# Substitutions in a nanobody directed at a putative transcriptional regulator

The nanobody covers a surface of a putative transcriptional regulator formed by two helices and the strands and loops beside them, where basic side chains lie among nonpolar ones. All structures and binding effects described here are computed estimates that await experimental confirmation.

Target: MAELGKLESTVMDVLWHADEPVLVRDVLEALTTDRALAYTTVLTVLDNLHRKGWAVREKDGKAYRYRPAGTREQMTARALRQVIETSTHPDLVLLHFARSASDRELHILKQVLHERESGG

Starting nanobody: QVQLVESGGGLVQAGDSLTLSCAASGRLYSLVSMGWFRQHPGKEREFVASIHVFGDITYYADSVKGRFTISRDDVKNMVYLQMNSLKPEDTAVYYCAADQHSITGDDLEEVEYWGQGTQVTVSS

Backbone model:
């Protein structure tokens, strides 16, 4: 289960706001305007995010650069699916969500269902 | 508990193409990566390709870059390996693999789930 802690979520926000892959130092600098963090703490968080599939890393000389593994929306949808699938009664969770969904939410769902029927 | 079932192996000639399929079932919500390893006769398994089950992240071994393409179908829980320009050196048993962590090919990692393997033989 790849649920994110508070610091992990904060680091992901830094990655999603970056225009290009970033070094550990870049993330550290972005975060230390708010609080003091050790370089090794940020490195560990980024490596955990990479291992969990939230971030990817690429070698740039002797160091790694990190970027998000997907858009914020794609990764948020991943987290939502995990919440549903780990519940005791996933079908009931979906039913309650659907019955309380707004008209806009229902419109989106109807469009997706129509697309699958046409593409099936 | 995750079950992986490969299909699509066979005998082909050098230069041919072949597509392997891997069907995943069971408790899939914890997976991060699926992919393919291969085992040449008398050798240890080696990494071929992997794909994250979310997003568009893929990894390839250098020996197959440009020739092999990994893809997935999220609705069917399938992962595919398209193998183009096959060489006799690609002859191996190909195993589908899956893990709760990224499979990158760079790390000494223990992959948790394996299929039974499918034979690919490329004749010259």
């Amino acid at each position: 289960m790849a649920e994110l802690g508070k610091l992990e979520s904060t680091v992901m926000d830094v990655l999603w706001h970056a225009d290009e892959p970033v070094l550990v130092r870049d993330v550290l600098e972005a975060l230390t305007t708010d609080r003091a963090l050790a370089y090794t703490t940020v490195l560990t968080v980024l490596d955990n995010l990479h291992r969990k599939g939230w971030a990817v890393r690429e070698k740039d000389g002797k160091a790694y650069r990190y970027r998000p593994a997907g858009t914020r929306e794609q990764m948020t949808a991943r987290a939502l699916r995990q919440v549903i699938e780990t519940s005791t009664h996933p079908d009931l969770v979906l039913l309650h969500f659907a019955r309380s969904a707004s008209d806009r939410e229902l419109h989106i769902l109807k469009q997706v269902l129509h697309e699958r029927e046409s593409g099936g | 508990q995750v079950q992986l079932v490969e299909s699509g192996g066979g005998l082909v000639q050098a230069g041919d193409s072949l597509t392997l399929s891997c069907a995943a079932s069971g408790r899939l919500y914890s997976l991060v990566s699926m992919g393919w390893f291969r085992q040449h006769p008398g050798k240890e398994r080696e990494f071929v390709a992997s794909i994250h089950v979310f997003g568009d992240i893929t990894y390839y071994a250098d020996s197959v870059k440009g020739r092999f393409t990994i893809s997935r179908d999220d609705v069917k829980n399938m992962v595919y390996l398209q193998m183009n320009s096959l060489k006799p050196e690609d002859t191996a048993v190909y195993y589908c693999a899956a893990d709760q962590h990224s499979i990158t090919g760079d790390d000494l990692e223990e992959v948790e789930y394996w299929g039974q393997g499918t034979q690919v033989t490329v004749s010259s």

Numbering is sequential along each chain and follows no antibody scheme. Every substitution is in the nanobody, and each mutant is compared with the parent sequence, the best design at that point.

## CDR3 and CDR2 against the target helices

T104E replaces a CDR3 threonine that only grazes target His50. The mutant is inferior by the score. Glu104 gains a hydrogen bond to that histidine, so the contacts do not explain the decline.

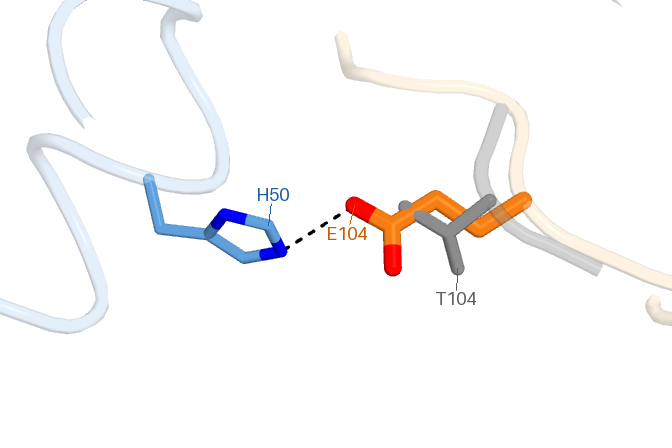
T104E beside target His50, with the old side chain gray, the new one orange and target residues blue. The close-ups each come from a single predicted structure, whose polar contacts are dashed; the text counts only contacts that most of the models share.

F54I, G55A and S102T are made together. In CDR2, Phe54 rests on target Arg78 and Gly55 brushes target Ala69; in CDR3, Ser102 hydrogen-bonds to the target backbone at His50 and Arg51. The combination is predicted to be advantageous and becomes the parent sequence. In a shifted pose, Ile54 adds target Met75, Ala55 packs against target Val56 and Ala69, and Thr102 both bonds to and packs against the His50 and Arg51 segment. Closer nonpolar packing may be responsible, but no single substitution can be credited.

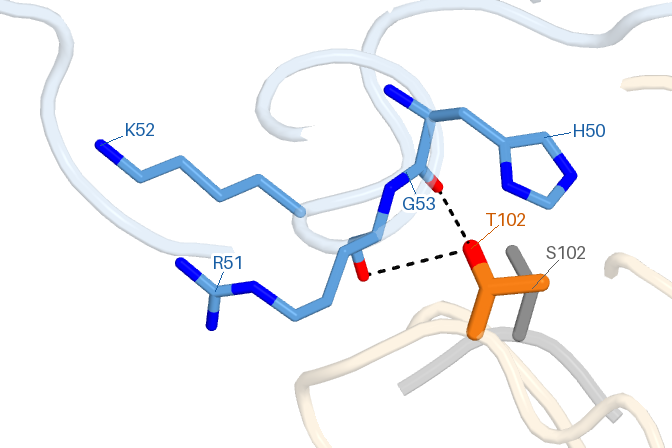
S102T with target His50, Arg51, Lys52 and Gly53.

I54T alters the isoleucine lying against target Met75 and Arg78. By the score, the result is far inferior. Thr54 forms a hydrogen bond to the arginine but loses the methionine, suggesting that a polar bond cannot replace nonpolar coverage here.

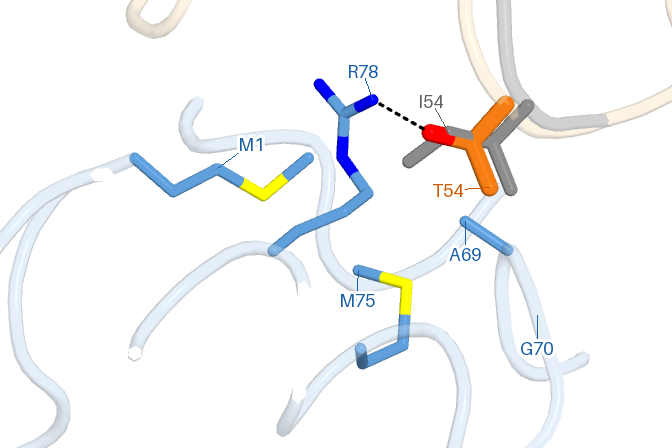
I54T among target Ala69, Met75 and Arg78.

## CDR1 and the adjoining loops

L28E, V32Y and I54M change CDR1 residues Leu28, which skims target Arg78, and Val32, which packs against target Met1 and Gly53, along with Ile54 on target Met75 and Arg78. This mutant is predicted to be severely damaging. Met54 additionally reaches target Gln74, but Glu28 scarcely meets target Glu85 and Tyr32 finds no stable partner. The pose moves and nanobody Tyr29 and Ser30 lose backbone hydrogen bonds, possibly because the aromatic ring fits poorly.

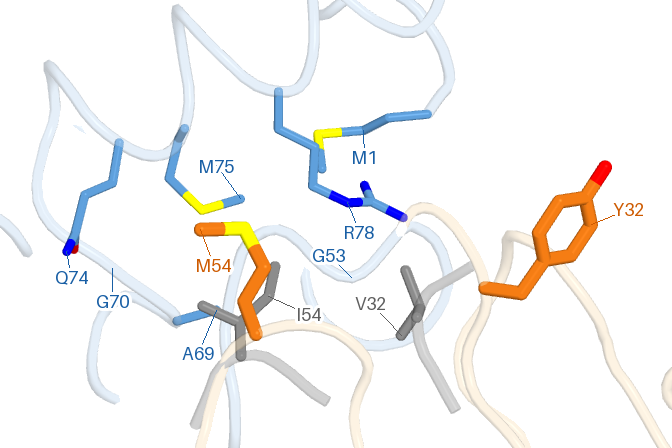
I54M and V32Y near target Met1, Gly53, Met75 and Arg78.

R27N, I54Q and T102D affect all three loops: Arg27 bonds to the backbone of target Glu85, Ile54 covers target Met75 and Arg78, and Thr102 holds target His50 and Arg51. The mutant is much inferior by the score. No reliable pose emerges; lost nonpolar packing and an aspartate facing backbone carbonyls are both plausible causes.

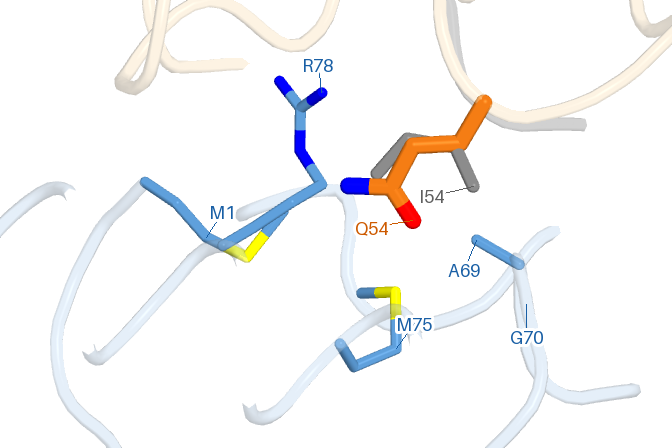
I54Q, overlaid on the parent pose, near target Met75 and Arg78.

R27H, H52I and T102Y replace Arg27 at target Glu85, Thr102 at target His50 and Arg51, and CDR2 His52, which bonds to the backbone of target Gly53 and touches target Val56. Together they are predicted to be highly damaging, and the nanobody cannot be placed with confidence. Isoleucine cannot supply the histidine's side-chain hydrogen bond, and tyrosine may be too large for position 102.

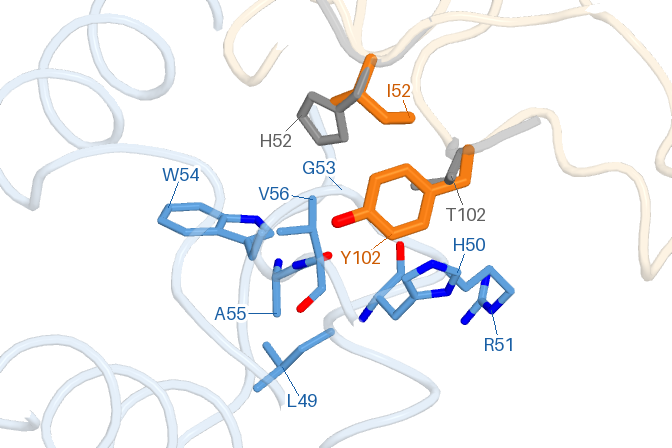
T102Y and H52I, overlaid on the parent pose, near target His50, Arg51, Gly53 and Val56.

V32E changes only the valine that sits against target Met1 and Gly53. It proves far inferior by the score and yields no dependable pose. A longer, charged side chain probably suits this close nonpolar contact poorly.

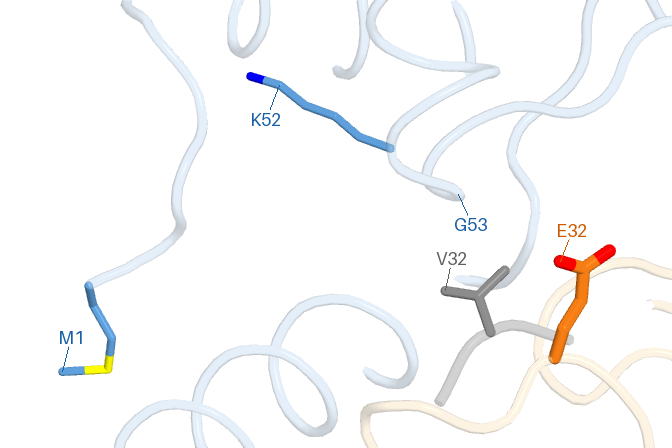
V32E beside target Met1, Lys52 and Gly53.

I54E, A55Y and Y59T all fall in CDR2, where Ile54 touches target Met75 and Arg78, Ala55 touches target Val56 and Ala69, and Tyr59 hydrogen-bonds to target His50. The predicted effect is strongly damaging, with the binding mode left uncertain. Charge at 54, bulk at 55 and shortened reach at 59 could each contribute.

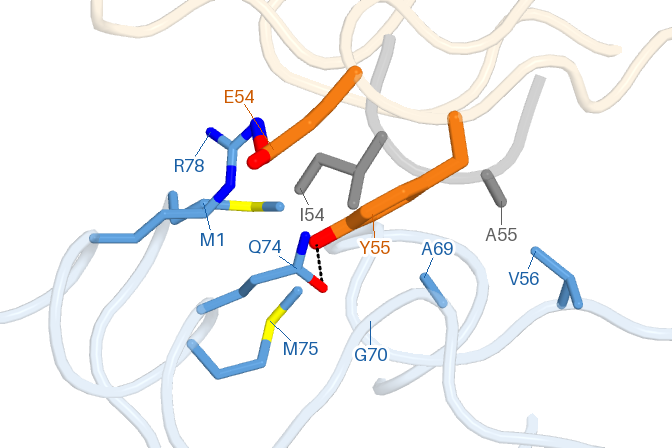
A55Y and I54E near target Val56, Ala69, Met75 and Arg78.

L28T shortens a leucine in marginal contact with target Arg78. The substitution is predicted to be tolerated, with essentially no change, and is not carried forward. Thr28 is equally peripheral, so this side chain probably contributes little.

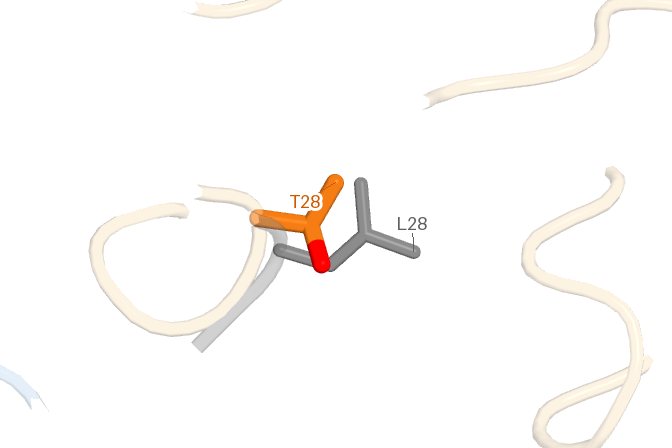
L28T, with no target residue close enough to be drawn.

V53P, I54L and T104I replace Ile54, on target Met75 and Arg78, and two outlying residues, Val53 near target Arg78 and Thr104 near target His50. The score places this mutant far below the parent sequence. Pro53 packs against the arginine and Leu54 keeps both partners, while Ile104 has no lasting contact. Nanobody Arg27, Tyr29 and Ser30 lose hydrogen bonds, hinting that changes in CDR2 can unsettle CDR1.

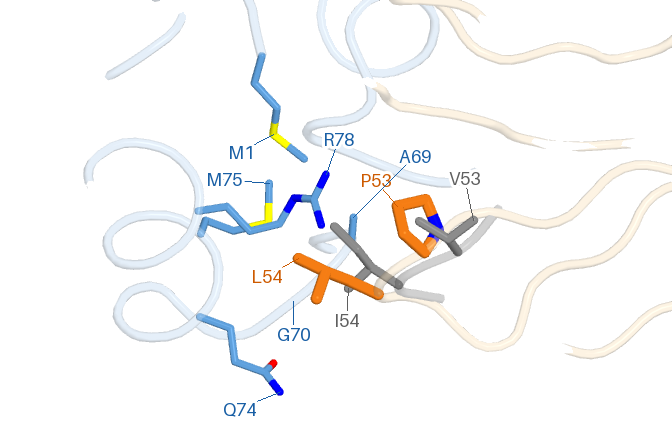
I54L and V53P near target Met75 and Arg78.

## The target's N-terminus and the CDR2 patch

H101Y exchanges a CDR3 histidine that lies against target Arg51 and Lys52. The mutant is superior by the score and becomes the parent sequence. Tyr101 keeps both contacts and extends to target Ala2; its larger ring likely suits the long aliphatic stems of the basic residues. CDR1 also adjusts: Arg27 gives up its hydrogen bond, but Leu28 gains backbone bonds to target Arg78 and Glu85, and Tyr29 bonds to target Arg81.

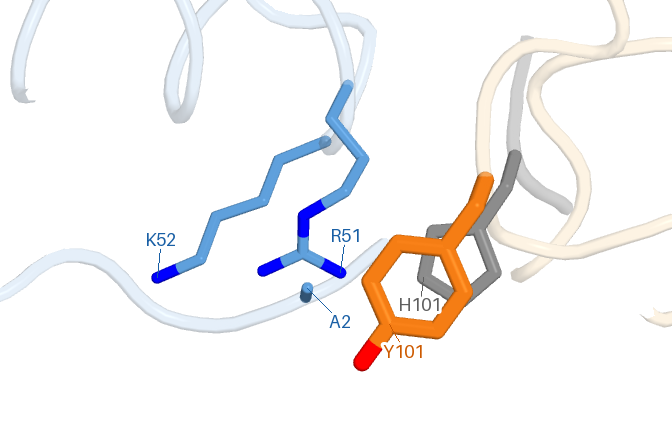
H101Y with target Ala2, Arg51 and Lys52.

V53W, I54F and A55S alter Val53, at the edge of target Arg78; Ile54, now against target Met1, Ala69, Met75 and Arg78; and Ala55, on target Ala69. The set is predicted to be very damaging. Trp53 makes no consistent contact, Phe54 trades target Met1 and Ala69 for Gly53, and Ser55 only brushes the alanine. Added bulk may prevent CDR2 from seating closely.

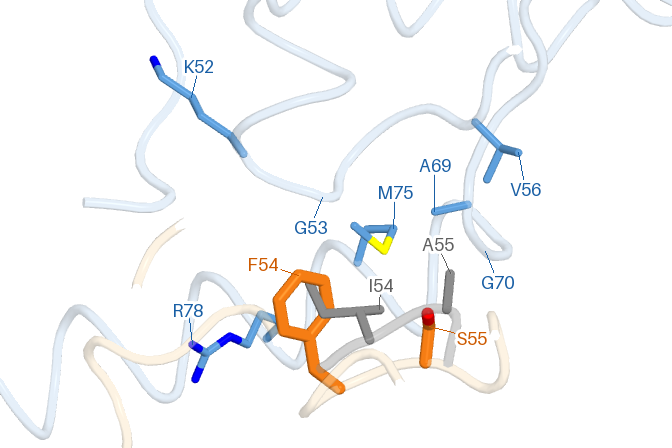
I54F and A55S near target Gly53, Ala69, Met75 and Arg78.

I57V trims a CDR2 isoleucine that contacts target Val56. The mutant is about level by the score, and the parent sequence stands. Val57 preserves the contact, so the extra carbon appears dispensable.

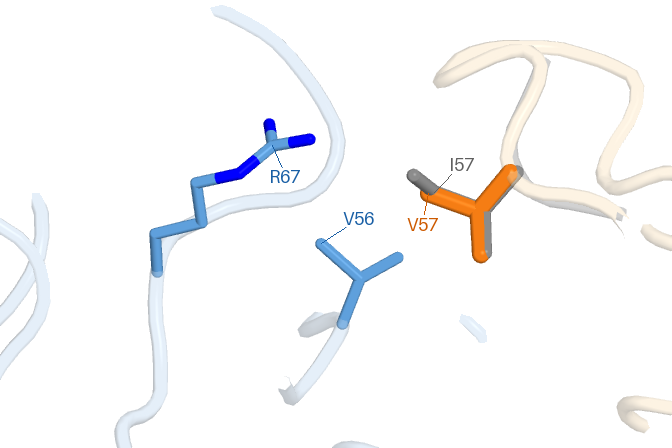
I57V beside target Val56 and Arg67.

## Contacts along CDR1 and its neighbours

S30I, Y101D and T104H replace Ser30, whose backbone pairs with that of target Met1; Tyr101, on target Ala2, Arg51 and Lys52; and Thr104, just touching target His50. The outcome is greatly inferior by the score, and no trustworthy pose is obtained. Aspartate might seem suited to the basic residues, but it removes the ring that covers them; the other substitutions may share the blame.

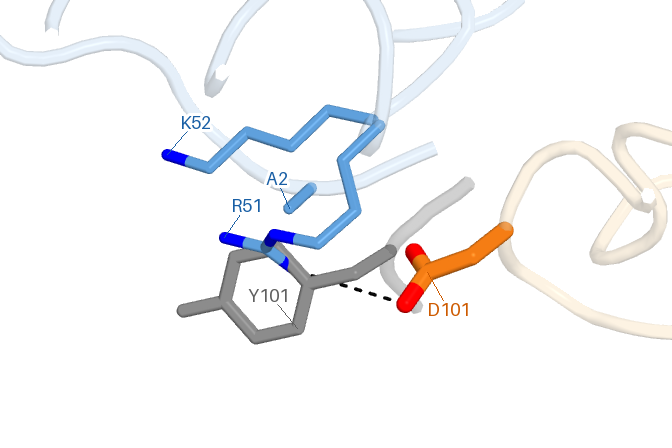
Y101D near target Ala2, Arg51 and Lys52.

L31P changes a CDR1 residue whose backbone hydrogen-bonds to target Arg78. It is predicted to be damaging. Pro31 retains that bond, but nanobody Leu28 loses its backbone bonds to target Arg78 and Glu85, and Arg27 leaves the glutamate. Proline's rigid ring probably reshapes the preceding stretch of loop.

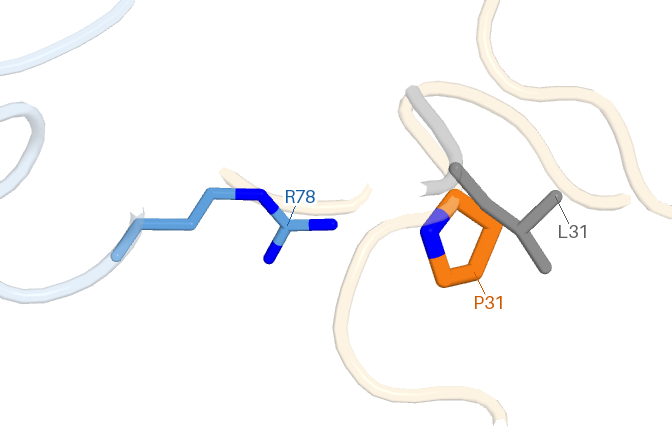
L31P beside target Arg78.

V32R returns to the valine against target Met1 and Gly53. By the score it is far inferior. Arg32 keeps the glycine, loses the methionine and brings positive charge close to target Arg78. Repulsion may contribute, but given the results with glutamate and tyrosine, loss of a compact nonpolar fit is the likelier common cause.

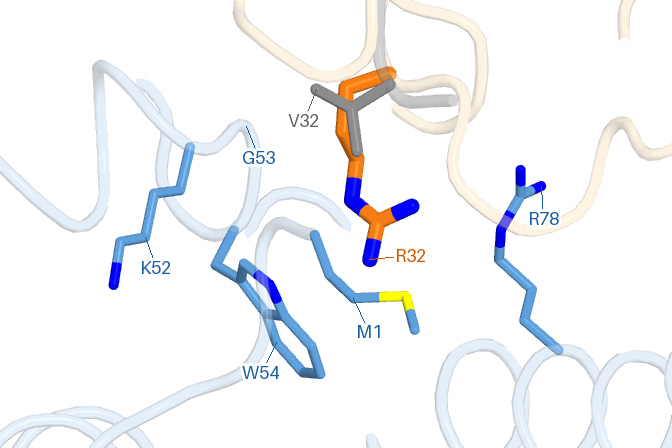
V32R near target Met1, Gly53 and Arg78.

I54F, A55G and I57V change Ile54, on target Met1, Ala69, Met75 and Arg78; Ala55, on target Ala69; and Ile57, on target Val56. The prediction is strongly damaging. Phe54 and Val57 keep the same partners, whereas Gly55 has no steady contact. Since I57V alone is tolerated, the loss probably comes from restoring the starting residues at 54 and 55, whose separate effects remain unresolved.

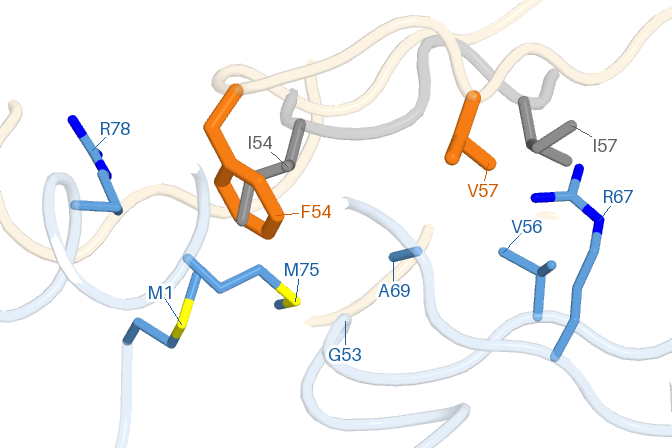
I54F and I57V near target Val56, Ala69, Met75 and Arg78.

Y29D, S30V and T102D replace Tyr29, which lies along target Arg78, Arg81, Gln82 and Glu85; Ser30, paired with target Met1; and Thr102, bonded to the target backbone at His50, Arg51 and Gly53. This mutant is far inferior by the score and lacks a credible pose. Removing the tyrosine's broad contact and placing an acid near target Glu85 may both be costly, as may the charge at 102.

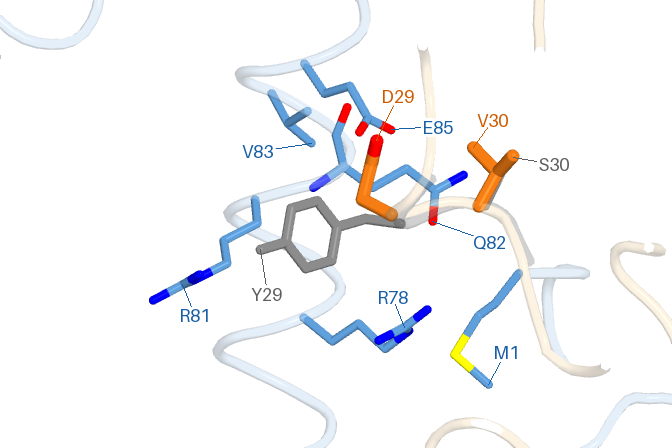
Y29D and S30V, overlaid on the parent pose, near target Met1, Arg78, Arg81 and Glu85.

## The interface as a whole

The best design carries F54I, G55A, H101Y and S102T. It is far superior to the starting nanobody by the score, and its interface is predicted with confidence.

Final nanobody: QVQLVESGGGLVQAGDSLTLSCAASGRLYSLVSMGWFRQHPGKEREFVASIHVIADITYYADSVKGRFTISRDDVKNMVYLQMNSLKPEDTAVYYCAADQYTITGDDLEEVEYWGQGTQVTVSS

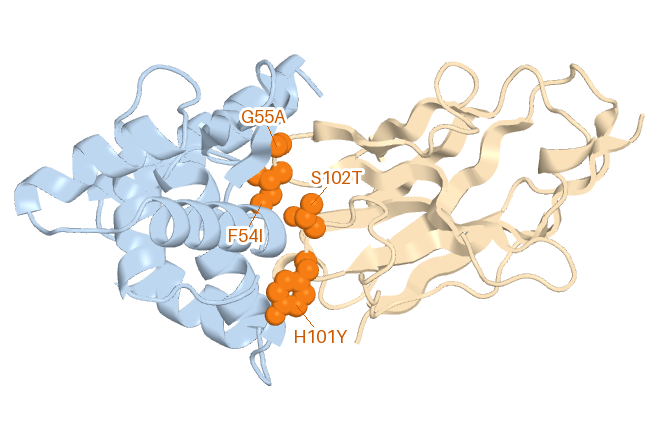
The final complex, with the target pale blue, the nanobody pale orange and side chains that differ from the start as orange spheres.

The predictions favor nonpolar packing combined with backbone hydrogen bonds. In CDR1, they favor a compact valine at 32 against target Met1 and Gly53, and a backbone free to bond to target Arg78 and Glu85; Tyr29 spans that helix, although it is never tested alone. In CDR2, isoleucine at 54 and a small alanine at 55 cover the patch around target Ala69 and Met75, while His52 and Tyr59 supply hydrogen bonds. In CDR3, tyrosine at 101 lies across target Arg51 and Lys52, and threonine at 102 engages the adjacent backbone.

Nanobody positions 28 and 57 accept the smaller side chains tried. The predictions disfavor charged or bulky residues at 32, polar residues at 54 and proline at 31. Despite the target's basic surface, every mutant that introduces an acidic residue is predicted to fare worse than its parent sequence.